# Antibody variants against a DUF2528 family protein

The target was a DUF2528 family protein: MGNIKRYTVDYDWKAELEVEIDHDVMTEEKLHEINNFWSNSKSRIDKHGSVLNAVLIMLAQQSMLIGVSNDYNVYGVVSEFSWDEGNGQEGWPPMDGSEGIKITGFDTSGVFDTDDMTIKAS

Starting antibody Fv, numbered sequentially along each chain: VH: QVQLVQSGAEVKKPGSSVKVSCKASGYTFTKYYANWVRQAPGQGLEYLGIIYTFFDITNYNEKFKGRVTITADKSTSTAYMELSSLRSEDTAVYYCARRYPGGGSKDENTEVWGQGTMVTVSS VL: DVVMTQSPLSLPVTLGQPASISCRSSQSPPFPFLQYLRYWFQQRPGQSPRRLIYQLSNRDSGVPDRFSGSGSGTDFTLKISRVEAEDVGVYYCMQPLQGQETFGQGTKLEIK

The predicted pose of the binder on its target:
Amino acid sequence: MGNIKRYTVDYDWKAELEVEIDHDVMTEEKLHEINNFWSNSKSRIDKHGSVLNAVLIMLAQQSMLIGVSNDYNVYGVVSEFSWDEGNGQEGWPPMDGSEGIKITGFDTSGVFDTDDMTIKAS
Amino acid sequence: QVQLVQSGAEVKKPGSSVKVSCKASGYTFTKYYANWVRQAPGQGLEYLGIIYTFFDITNYNEKFKGRVTITADKSTSTAYMELSSLRSEDTAVYYCARRYPGGGSKDENTEVWGQGTMVTVSS
Amino acid sequence: DVVMTQSPLSLPVTLGQPASISCRSSQSPPFPFLQYLRYWFQQRPGQSPRRLIYQLSNRDSGVPDRFSGSGSGTDFTLKISRVEAEDVGVYYCMQPLQGQETFGQGTKLEIK
């Protein structure tokens, strides 16, 4: 059974991403390699407290952009990280668990909630 | 028609700044990244930075050490690249391009480039 | 810093014959999937660059099927199965490591 932990990244109750990490496969060294692929890697660690948190926050941001932009559910978002047919996201491993990181849930239903909208004359 | 139209050529003095605009039309501006690349006369391509227009976040080439600023105006579908503390080696054609974040249909993955903006830095 | 080395830098080709351009990254990818972060661009004389190949082997929309990309490890290749007059220009490889798009120095293709 590996060292499997579940994480939820919550965007102000408007959206969330659920991620499962097998820490025996997606090691801290590999998390650093993901984080270091993108500019400002040290700043993200300082801001979010760890490389794990930095990677999870970046993954959530990318996944929420993909999901909102394309009206995807969790399956659609996961498929955008699949490299089998030349797709995938630059700098990211597959999100099916094959590299020790797996997206298991995705919900953006609260992003455009009209209860959070207000109107003023300009 | 998907189109990127850049602002006109500029002549600048060393130490000044330049801001190049890139007006997008024919597509949903916030669905794509806007990418900036330059090409010095007779030279190859050099990356400057990218903006994720939906979240208004950027990544820059570290070589420029804070001299480059990339912004976007969603209301006008226009991306901007500003380069400060200009030097003679900054003389180049500056290009914007749209880039799709990931896998989609082939039409969605087509990268489109602006016509280029010549920036000349001379005393 | 990652360096992308193209070969050859000048490529005279007889019309109708195949052409091949190689690109080598100075660093091995740390993950197997990073070998898919391989791109090819074409710049015809007097024109803006045009992406031909994204993510190793996918042709951009409108790119003829005579262009193909392949590779593994640090090495990747653009092939043109039958060169046409419109293929004259400079070709660039690119790899986006650590958020930095690194271009090769270019290969000038011309008809001899």
């Amino acid at each position: 059974m590996g060292n499997i932990k579940r994480y939820t990244v919550d965007y102000d109750w408007k959206a969330e991403l659920e991620v499962e990490i097998d820490h025996d496969v997606m090691t801290e060294e590999k998390l650093h390699e993901i984080n270091n692929f993108w500019s400002n890697s040290k700043s993200r660690i300082d801001k979010h407290g760890s490389v794990l948190n930095a990677v999870l926050i970046m993954l959530a941001q990318q996944s929420m952009l993909i999901g909102v932009s394309n009206d995807y559910n969790v399956y659609g978002v996961v498929s955008e990280f699949s490299w089998d047919e030349g797709n995938g996201q630059e700098g990211w491993p597959p999100m099916d668990g094959s590299e020790g990181i797996k997206i298991t849930g995705f919900d953006t239903s609260g992003v455009f909630d009209t209860d959070d909208m207000t109107i003023k004359a300009s | 028609q998907v189109q990127l139209v850049q602002s006109g050529a500029e002549v600048k003095k060393p130490g000044s700044s330049v801001k190049v605009s890139c007006k997008a039309s024919g597509y949903t501006f916030t669905k794509y990244y806007a990418n900036w690349v330059r090409q010095a006369p007779g030279q190859g391509l050099e990356y400057l930075g990218i903006i994720y227009t939906f979240f208004d976040i950027t990544n820059y080439n570290e070589k420029f050490k804070g001299r480059v600023t990339i912004t976007a105006d969603k209301s006008t579908s226009t991306a901007y690249m500003e380069l400060s503390s200009l030097r003679s080696e900054d003389t180049a054609v500056y290009y914007c391009a749209r880039r799709y974040p990931g896998g989609g249909s082939k039409d969605e993955n087509t990268e489109v480039w602006g016509q280029g903006t010549m920036v000349t830095v001379s005393s | 810093d990652v360096v992308m080395t193209q070969s050859p830098l000048s490529l005279p080709v007889t019309l109708g014959q195949p052409a091949s351009i190689s690109c080598r990254s100075s660093q091995s990818p740390p993950f197997p999937f990073l070998q898919y972060l391989r791109y090819w661009f074409q710049q015809r004389p007097g024109q803006s660059p045009r992406r031909l190949i994204y993510q190793l082997s996918n042709r951009d929309s409108g790119v003829p099927d005579r262009f193909s990309g392949s590779g593994s490890g640090t090495d990747f290749t653009l092939k043109i199965s039958r060169v046409e007059a419109e293929d004259v220009g400079v070709y660039y490889c690119m790899q986006p490591l650590q958020g930095q798009e690194t271009f090769g120095q270019g290969t000038k293709l011309e008809i001899k």

Every structure, gain, loss and tie described here was computed rather than measured.

## Round 1: heavy-chain Y100P + G103S + light-chain P30L

Heavy-chain Tyr100 hydrogen-bonded to target Asn70, and heavy-chain Gly103 grazed target Asn87 and Gly88. Light-chain Pro30 rested against target Glu33.

The variant came out level in the prediction, so the starting antibody remained the working design. Pro100 made no lasting contact, Ser103 only brushed the target, and Leu30 reached target Glu29 while adding a backbone hydrogen bond to Glu33. Gains and losses may have cancelled.

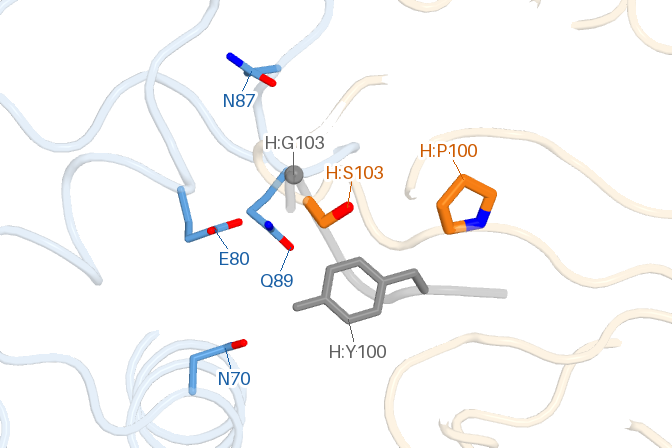
Heavy-chain G103S + Y100P (old side chains gray, new orange) with target Asn70, Glu80, Asn87 and Gln89 (blue). Each close-up shows one of several predicted models, with close polar atoms joined by dashes; the text follows the consensus of the predictions, so the two can differ.

## Round 2: heavy-chain R99K

Heavy-chain Arg99 formed a salt bridge with target Glu90. Substituting lysine made little difference to the prediction, and arginine stayed. Lys99 preserved the bridge, suggesting that positive charge mattered more here than the shape of the group carrying it.

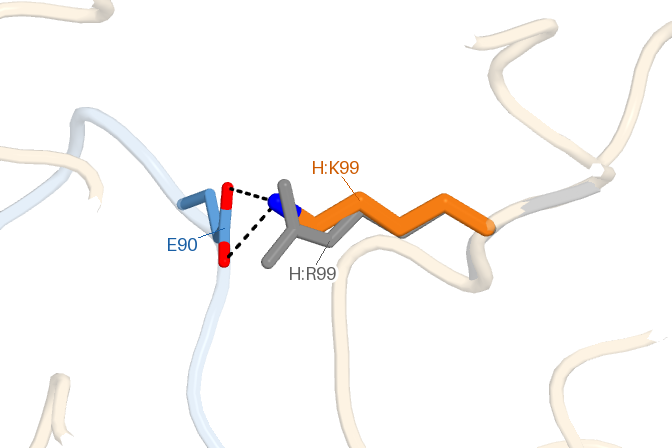
Heavy-chain R99K with target Glu90, the old binder superimposed on the new pose.

## Round 3: light-chain L97K

Light-chain Leu97 lay against target Phe37. The lysine variant tied with the working design and was set aside. Lys97 scarcely reached the ring, while heavy-chain Asn59 gained a hydrogen bond to target Ser39. Either the leucine contributed little or the new bond compensated.

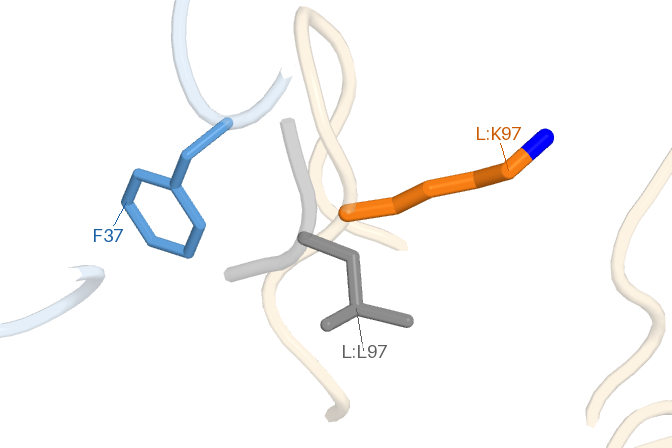
Light-chain L97K with target Phe37.

## Round 4: light-chain F33M + Y39R + N58Q

In the light chain, Phe33 sat against target Trp83, Gly91, Trp92 and Pro93. Tyr39 hydrogen-bonded to target Glu90, and Asn58 to the backbone of target Gly86.

The prediction hardly moved, and none of the mutations was kept. Met33 retained most of the nonpolar contact, Arg39 formed a salt bridge with Glu90, and Gln58 disengaged. The pose also shifted, bringing new heavy-chain contacts with target Phe37, Trp38 and Ser39 that may have offset the losses.

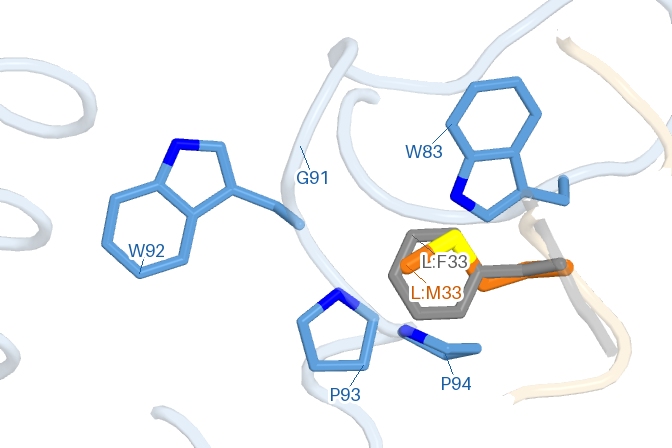
Light-chain F33M with target Trp83, Gly91, Trp92, Pro93 and Pro94.

## Round 5: light-chain F33I

Light-chain Phe33, spanning target Trp83 and Gly91 through Pro93, was now changed alone. Isoleucine came out about even and was not adopted. The smaller, branched side chain touched only Trp83. New heavy-chain contacts, from Tyr33 and Ile50 to target Trp38 and from Tyr52 to target Gln62, possibly made up the difference.

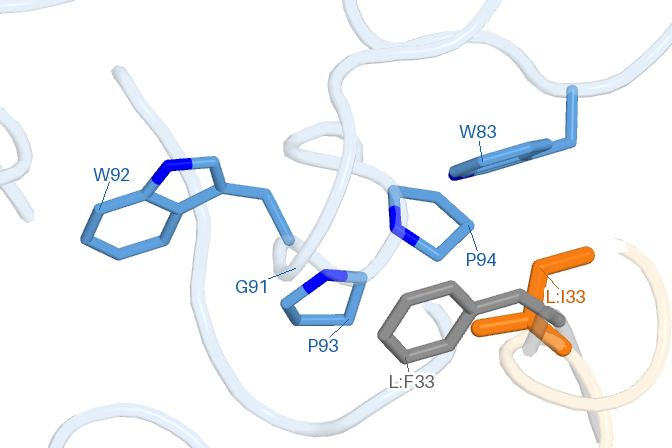
Light-chain F33I with target Trp83, Gly91, Trp92, Pro93 and Pro94.

## Round 6: light-chain Y39F

Light-chain Tyr39 leaned on target Glu90 and hydrogen-bonded to it. Phenylalanine, the same ring without the hydroxyl, came out ahead in the prediction and entered the working design.

Phe39 had no stable target contact. In the heavy chain, Tyr33 met target Trp38, Tyr52 hydrogen-bonded to target Gln62, and the Thr58 backbone bonded to target Ser39. Releasing the hydroxyl's bond may have let the interface settle more favorably. Similar contacts had appeared in neutral rounds, however, so they did not fully explain the gain.

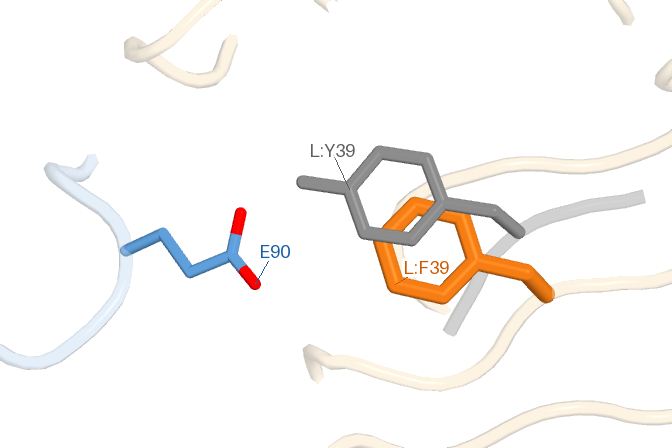
Light-chain Y39F with target Glu90.

## Round 7: light-chain F33Y

Light-chain Phe33 now covered target Trp83 and the loop from Gly91 to Pro94. The prediction put tyrosine ahead, and it was carried forward.

Tyr33 kept that packing and added a hydrogen bond to the backbone of target Trp92, while its own backbone bonded to target Glu99. Tyrosine probably suited the site because the loop offered both nonpolar surfaces for a ring and backbone partners for a hydroxyl.

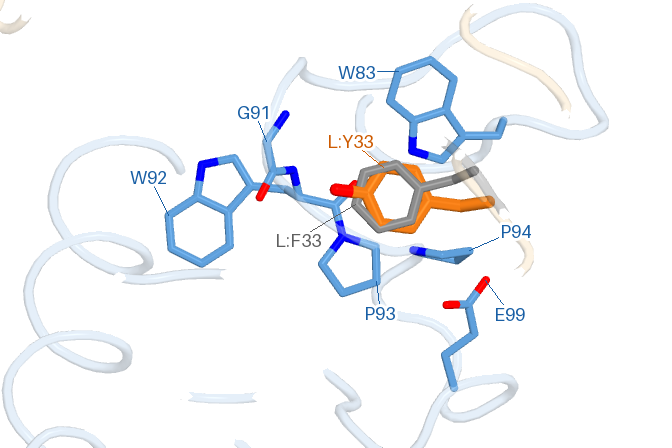
Light-chain F33Y with target Trp83, Gly91, Trp92, Pro93, Pro94 and Glu99.

## Round 8: light-chain P30L + L34E + P96I

Light-chain Pro30 touched target Glu33, whereas light-chain Leu34 and Pro96 had no persistent target partner. Together the mutations came out far ahead in the prediction, and all joined the working design.

Leu30 lay along Glu29, Lys30 and Glu33 of a target helix, and Ile96 reached target Phe37. Glu34 sat near the like charge of target Glu33, normally an unfavorable arrangement. Added nonpolar contact and relief from proline's backbone constraints were plausible causes, but no single mutation could be credited. P30L had also been part of the tie in round 1.

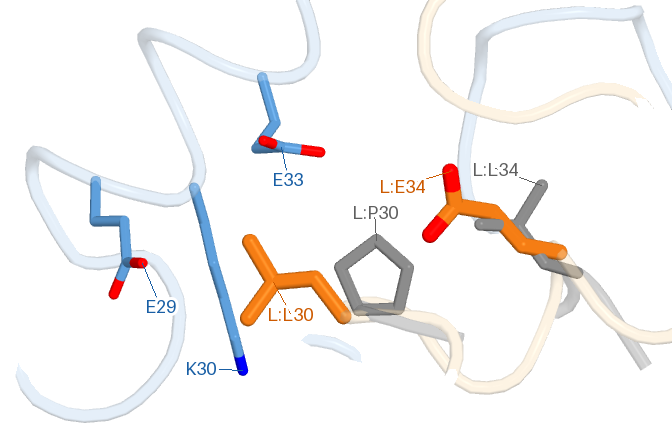
Light-chain P30L + L34E with target Glu29, Lys30 and Glu33.

## Round 9: heavy-chain G103L

Heavy-chain Gly103 by now shared a backbone hydrogen bond with target Gly88. Leucine fell behind in the prediction, so glycine stayed.

Leu103 kept the bond and added contact with target Trp83, so the contacts did not account for the decline. Glycine permits backbone angles that other residues adopt poorly, and a bulky replacement may have strained the loop.

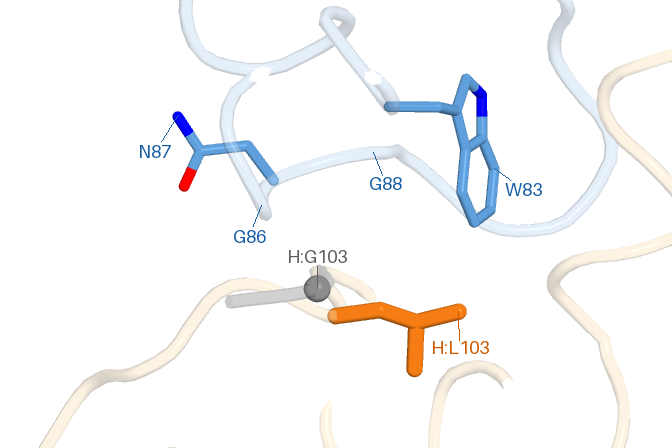
Heavy-chain G103L with target Trp83, Gly86, Asn87 and Gly88.

## Round 10: heavy-chain G103S + light-chain Y33W + F39Y

Heavy-chain Gly103 bonded to the backbone of target Gly88. Light-chain Tyr33 nestled among target Trp83, Trp92 and Pro93, hydrogen-bonding to Gly91, Trp92 and Glu99, while light-chain Phe39 skimmed target Glu90.

This combination came out behind and was dropped. Ser103 added hydrogen bonds to the target backbone at Gly86 and Asn87, but heavy-chain Gly104 lost its bond to Gly86. Trp33 kept the packing without tyrosine's hydrogen bonds, and Tyr39 bonded to Glu90 again. Replacing two previously favorable residues likely contributed, although the effects could not be separated.

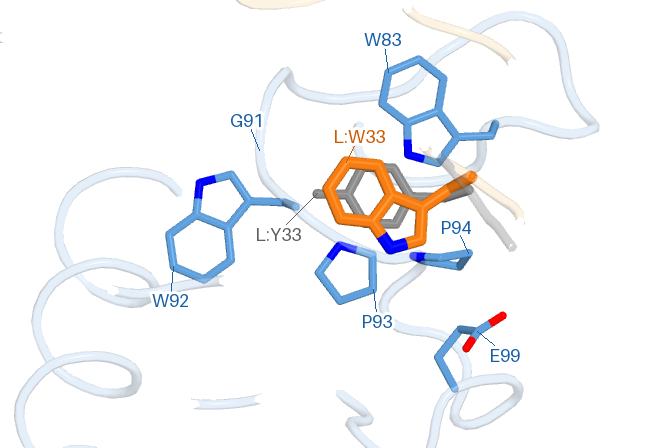
Light-chain Y33W with target Trp83, Gly91, Trp92, Pro93, Pro94 and Glu99.

## Round 11: light-chain Y36P

Light-chain Tyr36 pressed against target Trp83 and hydrogen-bonded to target Asp84. With proline there, the design came out far behind in the prediction and was discarded.

Pro36 still touched Trp83 but lost the hydrogen bond. Along the same binder loop, Leu30 lost contact with target Glu29 and Lys30, and Phe31 with target Met26. Proline's restricted backbone probably disturbed the loop well beyond its own position.

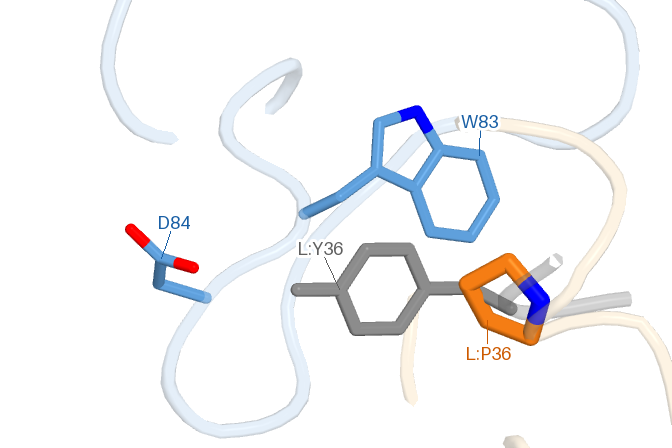
Light-chain Y36P with target Trp83 and Asp84.

## Round 12: heavy-chain G104S + light-chain F31E + Q98R

Heavy-chain Gly104 shared a backbone hydrogen bond with target Gly86. Light-chain Phe31 fitted among target Met26, Lys30, Glu33, Ile34 and Pro93, and light-chain Gln98 hydrogen-bonded to target Glu33.

The prediction placed the variant behind, leaving the working design unchanged. Ser104 and Arg98 made only glancing contacts. Glu31 gained a salt bridge with target Lys30, but gave up most of the ring's packing and approached the like charge of target Glu99. That exchange could have been costly, as could the other lost bonds.

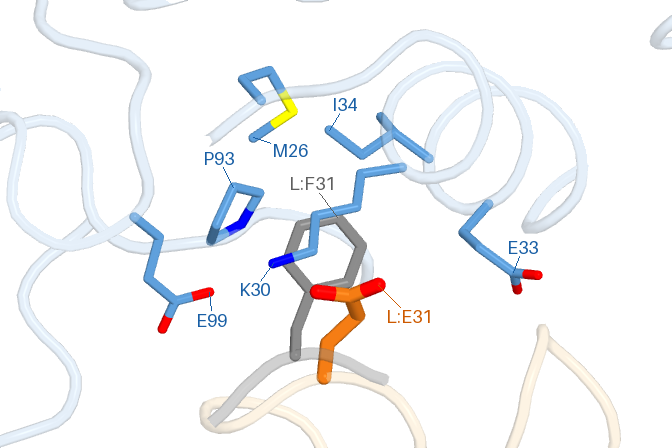
Light-chain F31E with target Met26, Lys30, Glu33, Ile34, Pro93 and Glu99.

## Round 13: heavy-chain F54V

Heavy-chain Phe54 rested on target Leu65. Valine drew level in the prediction and was not retained. It still reached Leu65, suggesting that a smaller nonpolar group sufficed against this helix.

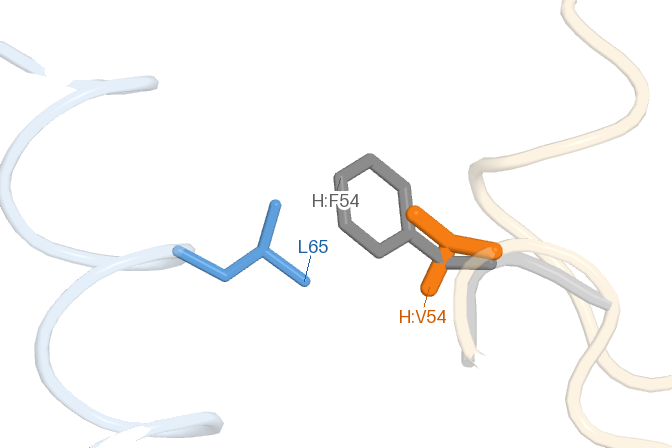
Heavy-chain F54V with target Leu65.

## Round 14: light-chain P32Y

Light-chain Pro32 lay against target Glu99. Tyrosine came out neither ahead nor behind, so proline remained. Tyr32 bonded to Glu99 through its backbone, and light-chain Phe31 took over the packing there. The new ring apparently added little.

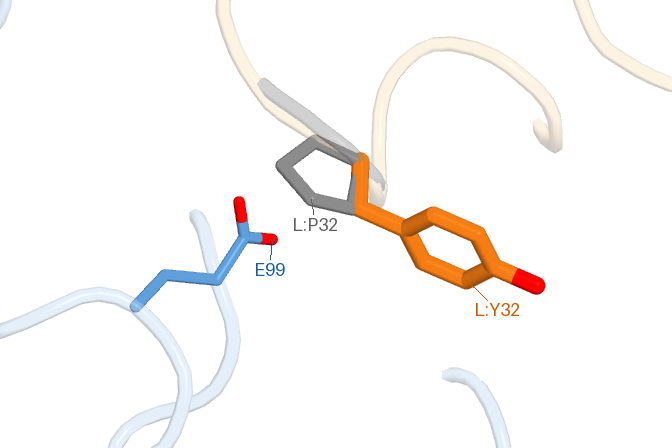
Light-chain P32Y with target Glu99.

## The best design and what the target favored

The working design from round 8 was the best overall, far ahead of the start in the prediction and with a confidently modelled interface. It carried light-chain P30L + F33Y + L34E + Y39F + P96I and an unchanged heavy chain.

Its sequence was: VH: QVQLVQSGAEVKKPGSSVKVSCKASGYTFTKYYANWVRQAPGQGLEYLGIIYTFFDITNYNEKFKGRVTITADKSTSTAYMELSSLRSEDTAVYYCARRYPGGGSKDENTEVWGQGTMVTVSS VL: DVVMTQSPLSLPVTLGQPASISCRSSQSPLFPYEQYLRFWFQQRPGQSPRRLIYQLSNRDSGVPDRFSGSGSGTDFTLKISRVEAEDVGVYYCMQILQGQETFGQGTKLEIK

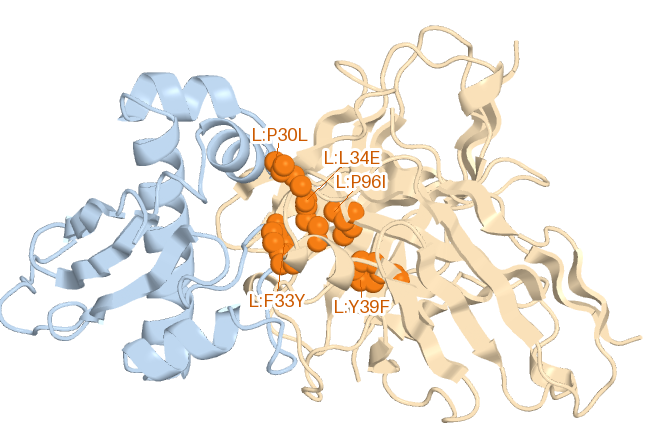
The whole final complex, with the target pale blue, the binder pale orange and side chains that differ from the start as orange spheres.

The predictions favored an aromatic light-chain loop: Phe31 against target Met26 and Ile34, Tyr33 against target Trp83 and the Gly91 to Pro93 stretch, and Tyr36 beside target Trp83 and Asp84. Both tyrosines combined packing with hydrogen bonding, whereas light-chain position 39 did better without a hydroxyl. Nonpolar light-chain Leu30 and Ile96 were favored as a set with Glu34.

In the heavy chain, the modelled interface used a positive charge at position 99 opposite target Glu90, Tyr33 and Tyr52 against target Trp38, and glycines at 103 and 104 pairing with the target's loop backbone. Heavy-chain position 54 and light-chain positions 32 and 97 tolerated the substitutions tried.

The predictions argued against proline at light-chain 36 and leucine's bulk at heavy-chain 103. Less certainly, because they were tested only in combinations, tryptophan at light-chain 33 and an acidic residue at light-chain 31 also looked worth avoiding.